Engineer: The target is small ribosomal subunit protein bS20, from Bacteria candidate phyla.

Target sequence: MPLLKSAKKALRQSVRRRTRNLTRKKAVRDVRIEIRKLVSQGKKKEAEALLPKAYKAFDKAAKRGVIKQNTAARLKSRLTKSLRTTK

Starting nanobody, numbered sequentially along the chain: QVQLQESGGGLVQPGGSLRLSCAASGTPLSDYDLGWYRQAPGKERELVASIYLLGGTEYAESVEGRFTISRDNVKNTLYLQMNSLKPEDTAMYYCRDDFNDSWGQGTQVTVSS

Folding the sequences together gives this model.
Amino acid sequence: MPLLKSAKKALRQSVRRRTRNLTRKKAVRDVRIEIRKLVSQGKKKEAEALLPKAYKAFDKAAKRGVIKQNTAARLKSRLTKSLRTTK
Amino acid sequence: QVQLQESGGGLVQPGGSLRLSCAASGTPLSDYDLGWYRQAPGKERELVASIYLLGGTEYAESVEGRFTISRDNVKNTLYLQMNSLKPEDTAMYYCRDDFNDSWGQGTQVTVSS
Repeated sequence: MPLLKSAKKALRQSVRRRTRNLTRKKAVRDVRIEIRKLVSQGKKKEAEALLPKAYKAFDKAAKRGVIKQNTAARLKSRLTKSLRTTK
Repeated sequence: QVQLQESGGGLVQPGGSLRLSCAASGTPLSDYDLGWYRQAPGKERELVASIYLLGGTEYAESVEGRFTISRDNVKNTLYLQMNSLKPEDTAMYYCRDDFNDSWGQGTQVTVSS
């Protein structure tokens, strides 16, 4: 069945794409959570050192369409502002 | 998938208080920037209060000092405590998860004598 063969290939490609997108979205969340943990431990300077990593993760996810560009911009702005006002 | 459900709205007299709740399922609310928004008839939806990943809060000038946003990570619930309510606070209130661009269905707050 020609349809069956092409449907199997399309399914494999869809699974790979979904897996990569979940990994990119997880990377965005993970770096934000890491920063939160450092701040809760009083390690503001270490949290600030992770900002370049966070920005890279946000921008990569936005470039790939995993999050919207406006979402990436808000995440950067809010994270940076929040760190500046953390005691 | 994050699913958000608001509750706690109702009819209240000026000067009264209400507490809105937004229950979430699917993922911890503590991982996100969150907000309460409201929309009065004939007006655009406006931000009322935000709570950020690191715990910082911001309020619209019109509600500062009267409203308090908070989050209970155990119950996975976002709250808006509304005190000293005014007729101008009458609106449909929505919670939002800014990361997933997810909105709840809304809960109506009506402040009328």

Analyst: All structures and binding effects here are computed predictions, not measurements.

Engineer: What happens with Asp31→Leu in the binder's CDR1 loop and Leu53→Arg in CDR2?

Analyst: The variant is far inferior by the score and has no reliable pose. In the parent, Asp31 forms a salt bridge with target Arg36, while Leu53 lies against target Arg32 and Arg36. Removing an acid and adding a positive charge there probably causes repulsion.

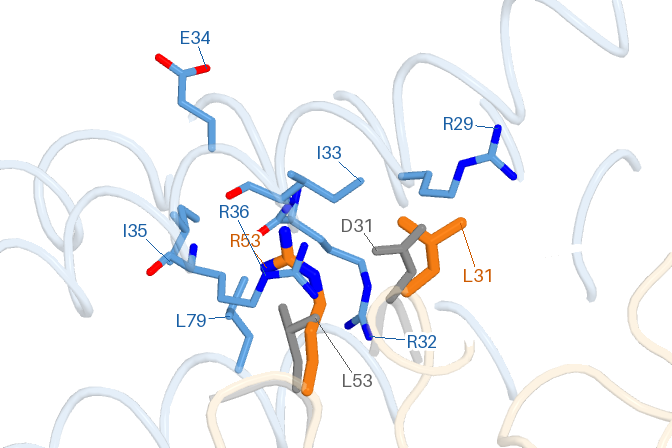
Asp31→Leu and Leu53→Arg are overlaid on the parent's pose near target Arg32 and Arg36, with old side chains gray, new ones orange and target residues blue. Only one of the repeated predictions is pictured each time, with dashes for its possible hydrogen bonds; the text counts only contacts that most of the models share.

Engineer: And Asp31→Ile with Leu54→Gly?

Analyst: That pair is predicted to be very harmful, leaving the binder's placement uncertain. Leu54 normally touches target Arg36, Val39, Ser82 and Leu83. Glycine cannot cover that partly hydrophobic patch, though losing the Asp31 salt bridge may also contribute.

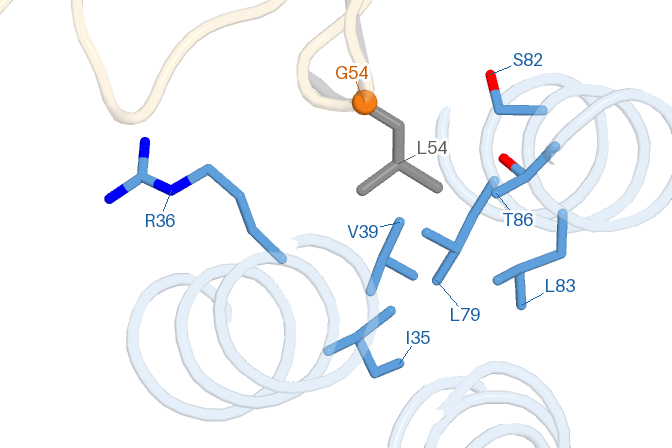
Leu54→Gly is overlaid on the parent's pose beside target Val39 and Leu83.

Engineer: What about Ser30→Trp, Asp31→Thr, Leu53→His and Leu54→Ser?

Analyst: By the score, this is far inferior, and no dependable pose emerges. It replaces two polar partners of target Arg36 and both packing leucines, so several losses may add up.

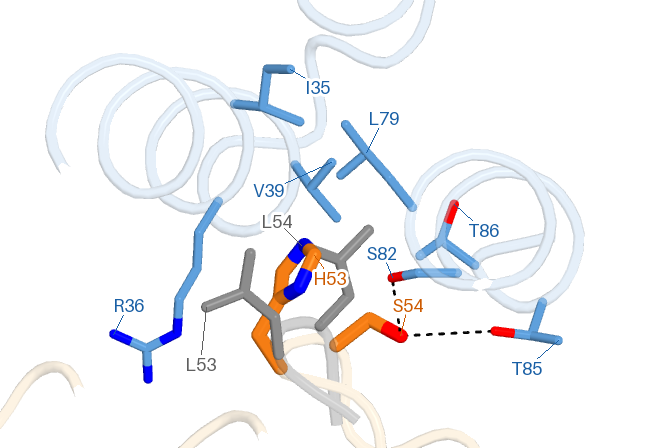
Leu54→Ser and Leu53→His appear with target Ile35, Arg36 and Val39.

Engineer: How do Pro28→Thr and Gly55→Ser fare?

Analyst: They are predicted to be very harmful. Neither original residue touches the target steadily, and the variant has no clear pose, so contacts don't explain it. Proline and glycine may help shape their loops.

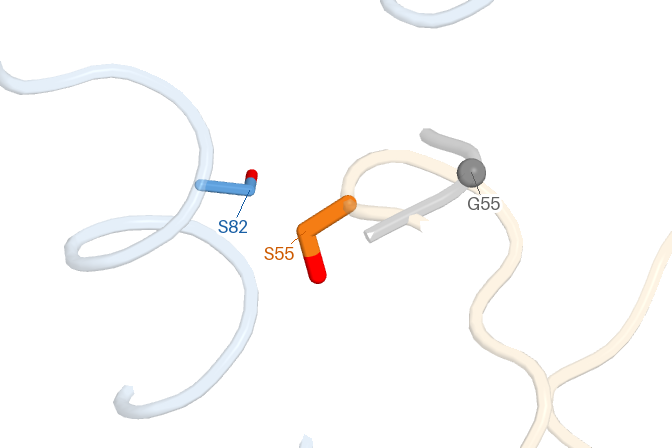
Gly55→Ser is shown near target Ser82.

Engineer: Suppose Asp31→Asn accompanies Arg96→Gly, Asp98→Gly and Asp101→Ser in CDR3?

Analyst: The result is far inferior by the score, with no trustworthy pose. Removing Arg96 could ease repulsion from target Arg74, but the salt bridges to target Arg36, Arg78 and Lys68 lose their acids. Two glycines may also loosen CDR3.

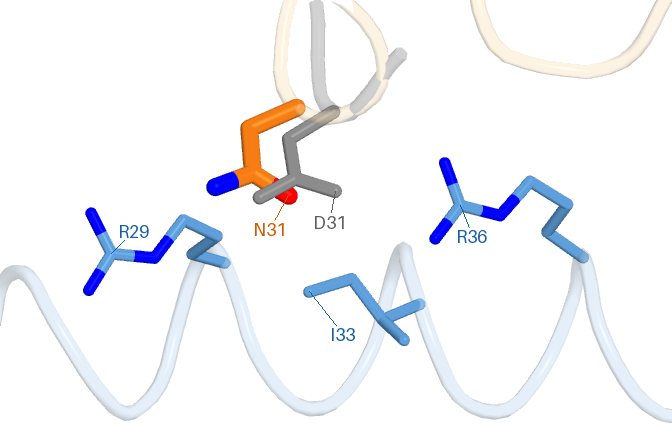
Asp31→Asn is laid onto the parent's pose near target Arg29, Ile33 and Arg36.

Engineer: What about Asp31→Gln, Tyr52→Asn, Leu53→Phe and Gly56→Phe?

Analyst: This variant is superior by the score and becomes the parent. Phe53 keeps contact with target Arg32 and trades Arg36 for Ile35 and Leu79. Phe56 rests on target Lys81 and Ser82, where glycine had no steady contact. Asn52 exchanges tyrosine's packing against target Arg78 for a hydrogen bond to Ser82. Gln31 retains only the backbone hydrogen bond to target Arg32, so its former salt bridge is dispensable here. Added aromatic packing plausibly helps, but no substitution is isolated.

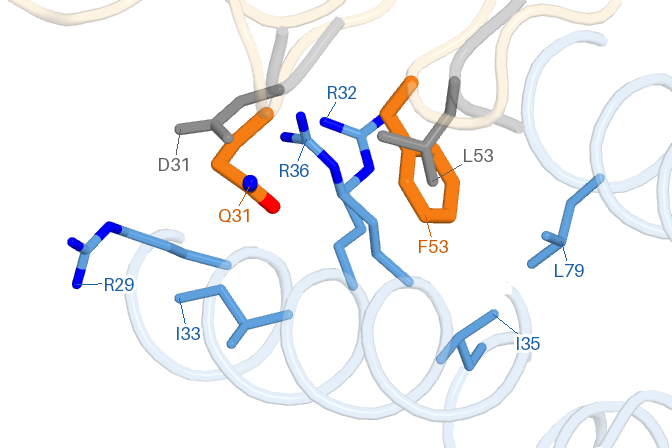
Asp31→Gln and Leu53→Phe appear with target Arg32, Ile35, Arg36 and Leu79.

Engineer: And Glu58→Arg, Arg96→Phe and Phe99→Met?

Analyst: Together they are predicted to be very harmful, and the pose becomes unreliable. Binder Glu58 pairs with target Arg78 and Lys81, so reversing its charge probably repels both. Phe99's fit against target Lys25, Val28, Ile67 and Leu75 may suffer too.

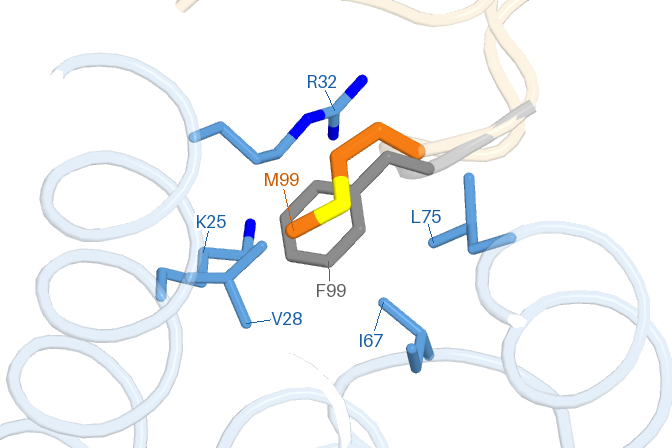
Phe99→Met is shown among target Lys25, Val28, Ile67 and Leu75.

Engineer: How about Ser50→Asp, Phe56→Ile, Asp98→Glu and Asp101→Ala?

Analyst: That combination is inferior by the score. Asp50 replaces a hydrogen bond to target Arg78 with salt bridges to Arg74 and Arg78, while binder Glu98 loses the Arg78 bridge. Ile56 leaves target Lys81 but gains Thr86 and a backbone hydrogen bond to Arg78. Ala101 drops a marginal contact with target Lys68. The new bridges apparently cannot offset the other changes.

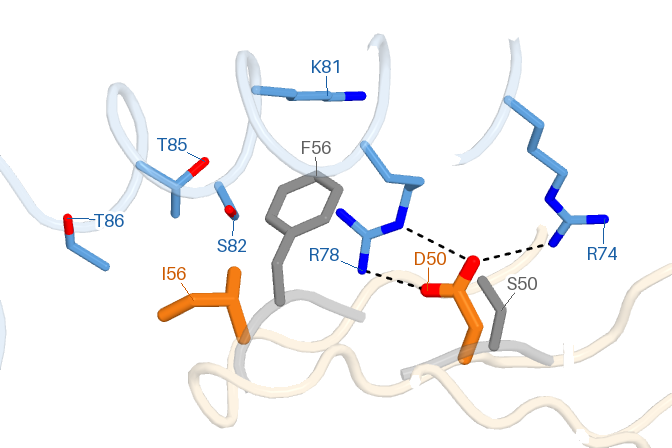
Phe56→Ile and Ser50→Asp appear beside target Arg74, Arg78 and Ser82.

Engineer: What do Gln31→Ile and Asn52→Tyr do?

Analyst: They are predicted to be very harmful. Ile31 gains packing against target Arg29 and Ile33, and Tyr52 engages target Arg78 instead of Ser82. However, Phe53 loses target Ile35, and binder Arg71 comes close to the like-charged target Arg36. Tyrosine may fit the remodeled CDR2 poorly, though either substitution could be responsible.

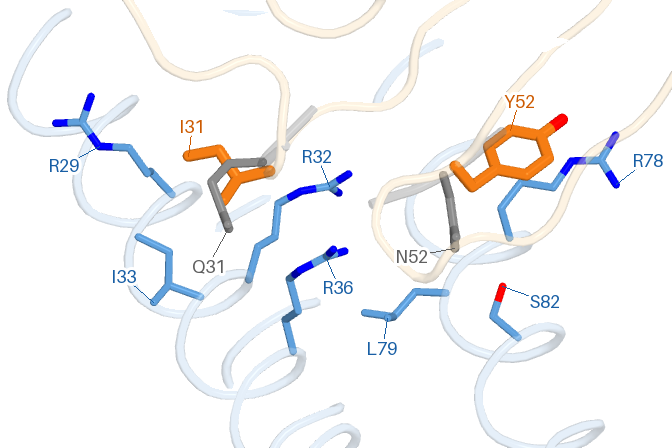
Gln31→Ile and Asn52→Tyr are shown with target Arg29, Ile33, Arg78 and Ser82.

Engineer: And Phe53→Tyr with Phe99→Leu?

Analyst: The pair is predicted to be helpful and is carried forward. Tyr53 hydrogen-bonds to the backbone of target Arg32 and touches Arg36 instead of Ile35. Leu99 keeps only target Leu75, and binder Leu54 also loses target Ile35. The hydrogen bond or a better fit of the smaller leucine could explain the gain, but the contacts don't settle it.

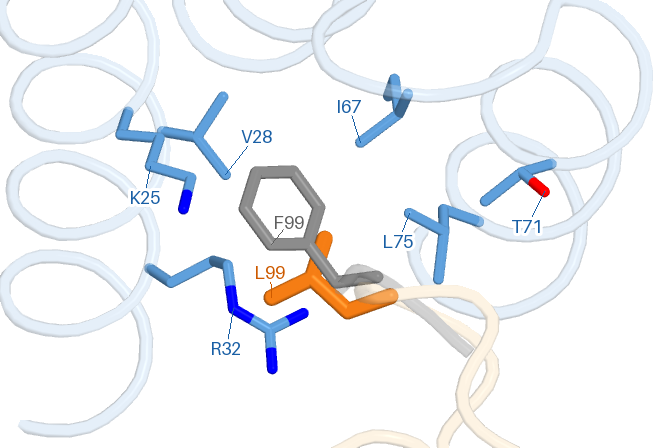
Phe99→Leu appears near target Val28, Ile67 and Leu75.

Engineer: What comes of Ser50→Ile, Tyr53→Phe and Asp101→Gln?

Analyst: By the score, this variant is superior, making it the new parent. Ile50 lies against target Arg78 where serine made a hydrogen bond. Phe53 gives up its hydrogen bond and regains target Ile35, so the hydroxyl seems unnecessary. Gln101 swaps a salt bridge with target Lys68 for hydrogen bonds to the backbone of Gly65 and Val66, in a target loop. Binder Arg96 no longer sits near target Arg74, though Asp98 loses its bridge to target Arg78. Better fit may outweigh the lost charge pairs.

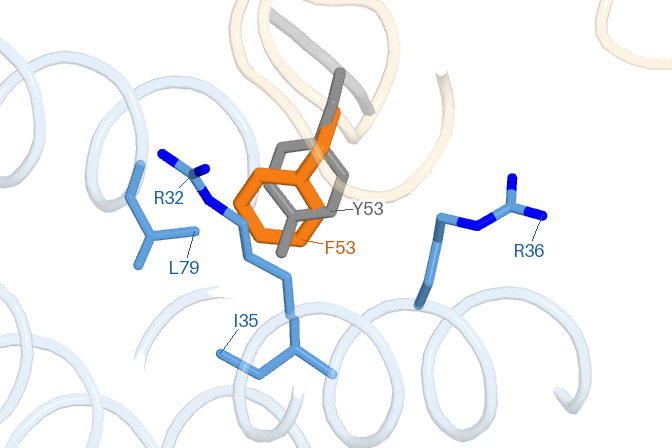
Tyr53→Phe is shown with target Arg32, Ile35, Arg36 and Leu79.

Engineer: How about Phe53→Pro, Glu58→Thr, Asp98→Thr and Leu99→Asp?

Analyst: These are predicted to be very harmful, yielding no convincing pose. The Phe53 ring disappears, as do acids paired with target Arg78 and Arg32. Aspartate probably also suits target Val28 less well than Leu99 does.

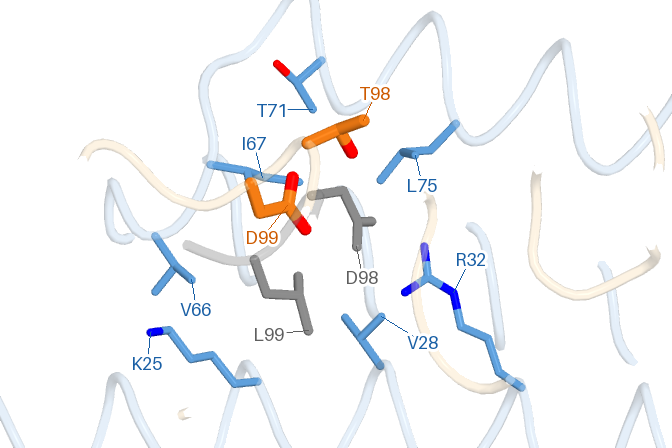
Leu99→Asp and Asp98→Thr are overlaid on the parent's pose near target Lys25, Val28 and Arg32.

Engineer: And Gln31→Asn, Ile50→Asn and Leu54→Ala?

Analyst: The variant is inferior by the score. Asn31 hydrogen-bonds to target Arg36 instead of Arg29, and Asn50 adds a hydrogen bond to target Arg78. Ala54, however, only grazes target Ser82, whereas leucine also covers Ile35, Arg36, Val39 and Leu83. That lost packing is a likely cost.

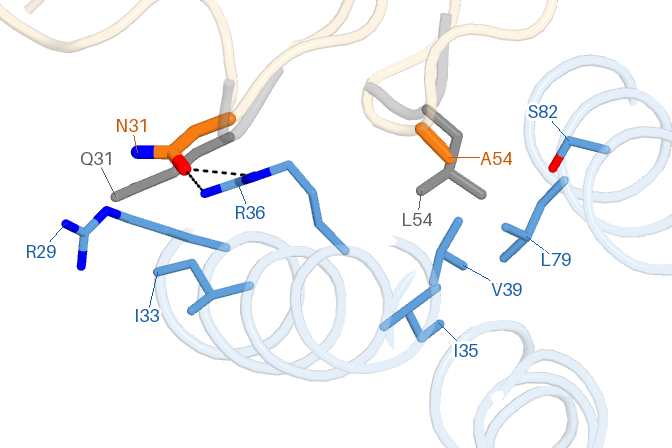
Gln31→Asn and Leu54→Ala appear with target Arg29, Arg36, Val39 and Ser82.

Engineer: What about Asp33→Leu with Phe56→Leu?

Analyst: It is far inferior by the score, and its placement is unresolved. Leucine cannot reproduce Asp33's salt bridge to target Arg32, and may cover target Arg78, Lys81 and Ser82 less fully than the Phe56 ring.

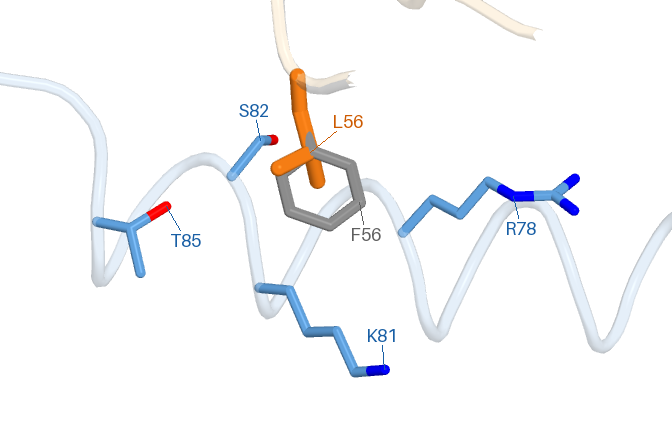
Phe56→Leu is laid onto the parent's pose beside target Arg78, Lys81 and Ser82.

Engineer: How do Ser30→Gly, Phe56→Ile, Glu58→Gln and Leu99→Glu fare?

Analyst: The set is predicted to be very harmful, again without a reliable pose. It removes Ser30's side chain beside target Arg36, the Phe56 ring and Glu58's charge pairing with target Arg78. An acid near hydrophobic target Val28 may add to the cost.

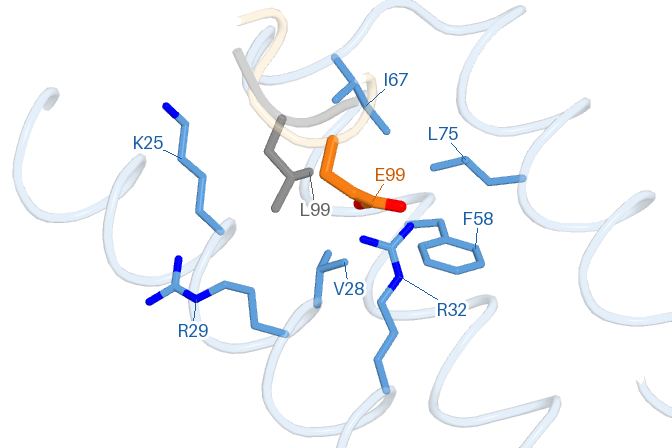
Leu99→Glu is overlaid on the parent's pose near target Lys25 and Val28.

Engineer: And Ser30→Gly, Asp33→Glu, Phe56→Val and Leu99→Pro?

Analyst: This is far inferior by the score, and the binder shifts. Gly30 loses target Arg36, Glu33 pairs with target Arg78 instead of Arg32, and Val56 keeps only target Ser82. Pro99 touches target Leu75 but loses Val28 and the backbone hydrogen bond to Lys25. Binder Gln31 loses its hydrogen bonds too, suggesting that the disruption spreads.

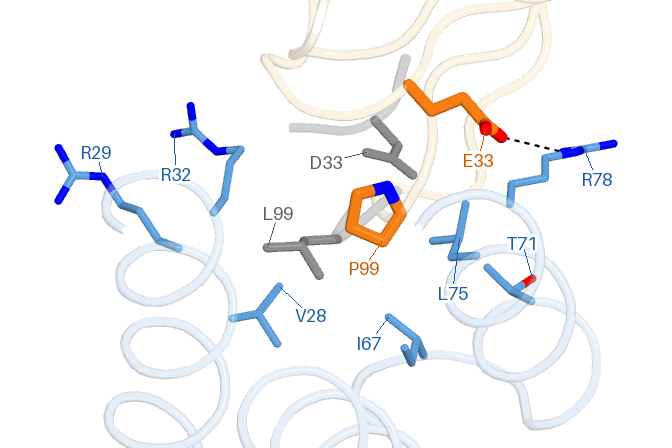
Leu99→Pro and Asp33→Glu appear with target Val28, Arg32, Leu75 and Arg78.

Engineer: Which design is best overall?

Analyst: The current parent, which is far superior to the start by the score and has a confidently modeled interface. It carries Asp31→Gln, Ser50→Ile, Tyr52→Asn, Leu53→Phe, Gly56→Phe, Phe99→Leu and Asp101→Gln.

Its sequence: QVQLQESGGGLVQPGGSLRLSCAASGTPLSQYDLGWYRQAPGKERELVAIINFLGFTEYAESVEGRFTISRDNVKNTLYLQMNSLKPEDTAMYYCRDDLNQSWGQGTQVTVSS

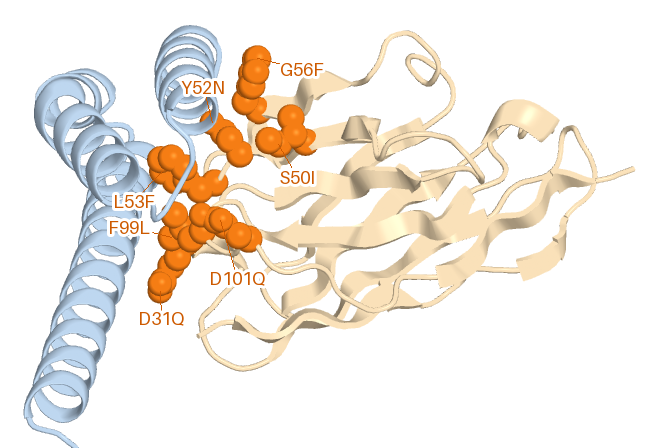
The final complex shows the target in pale blue and the binder in pale orange, with side chains that differ from the start as orange spheres.

Engineer: What does this target want from a binder?

Analyst: The predictions favor hydrophobic CDR2 side chains against the target's helices: an aromatic ring at 53 near target Arg32 and Leu79, Leu54 over target Val39 and Leu83, and Ile50 and Phe56 along target Arg78. Arginine and lysine have long nonpolar stems, so even this basic surface offers room for packing.

They also favor binder acids at 33 and 98 for target Arg32, and at 58 for target Arg78. Neutral amides at 31, 52 and 101 supply hydrogen bonds, while Leu99 covers target Val28.

They disfavor new positive charges at 53 or 58, smaller side chains at 54 or 56, acids or proline at 99, and replacing Pro28 and Gly55 together. Because every variant combines substitutions, each preference remains an inference.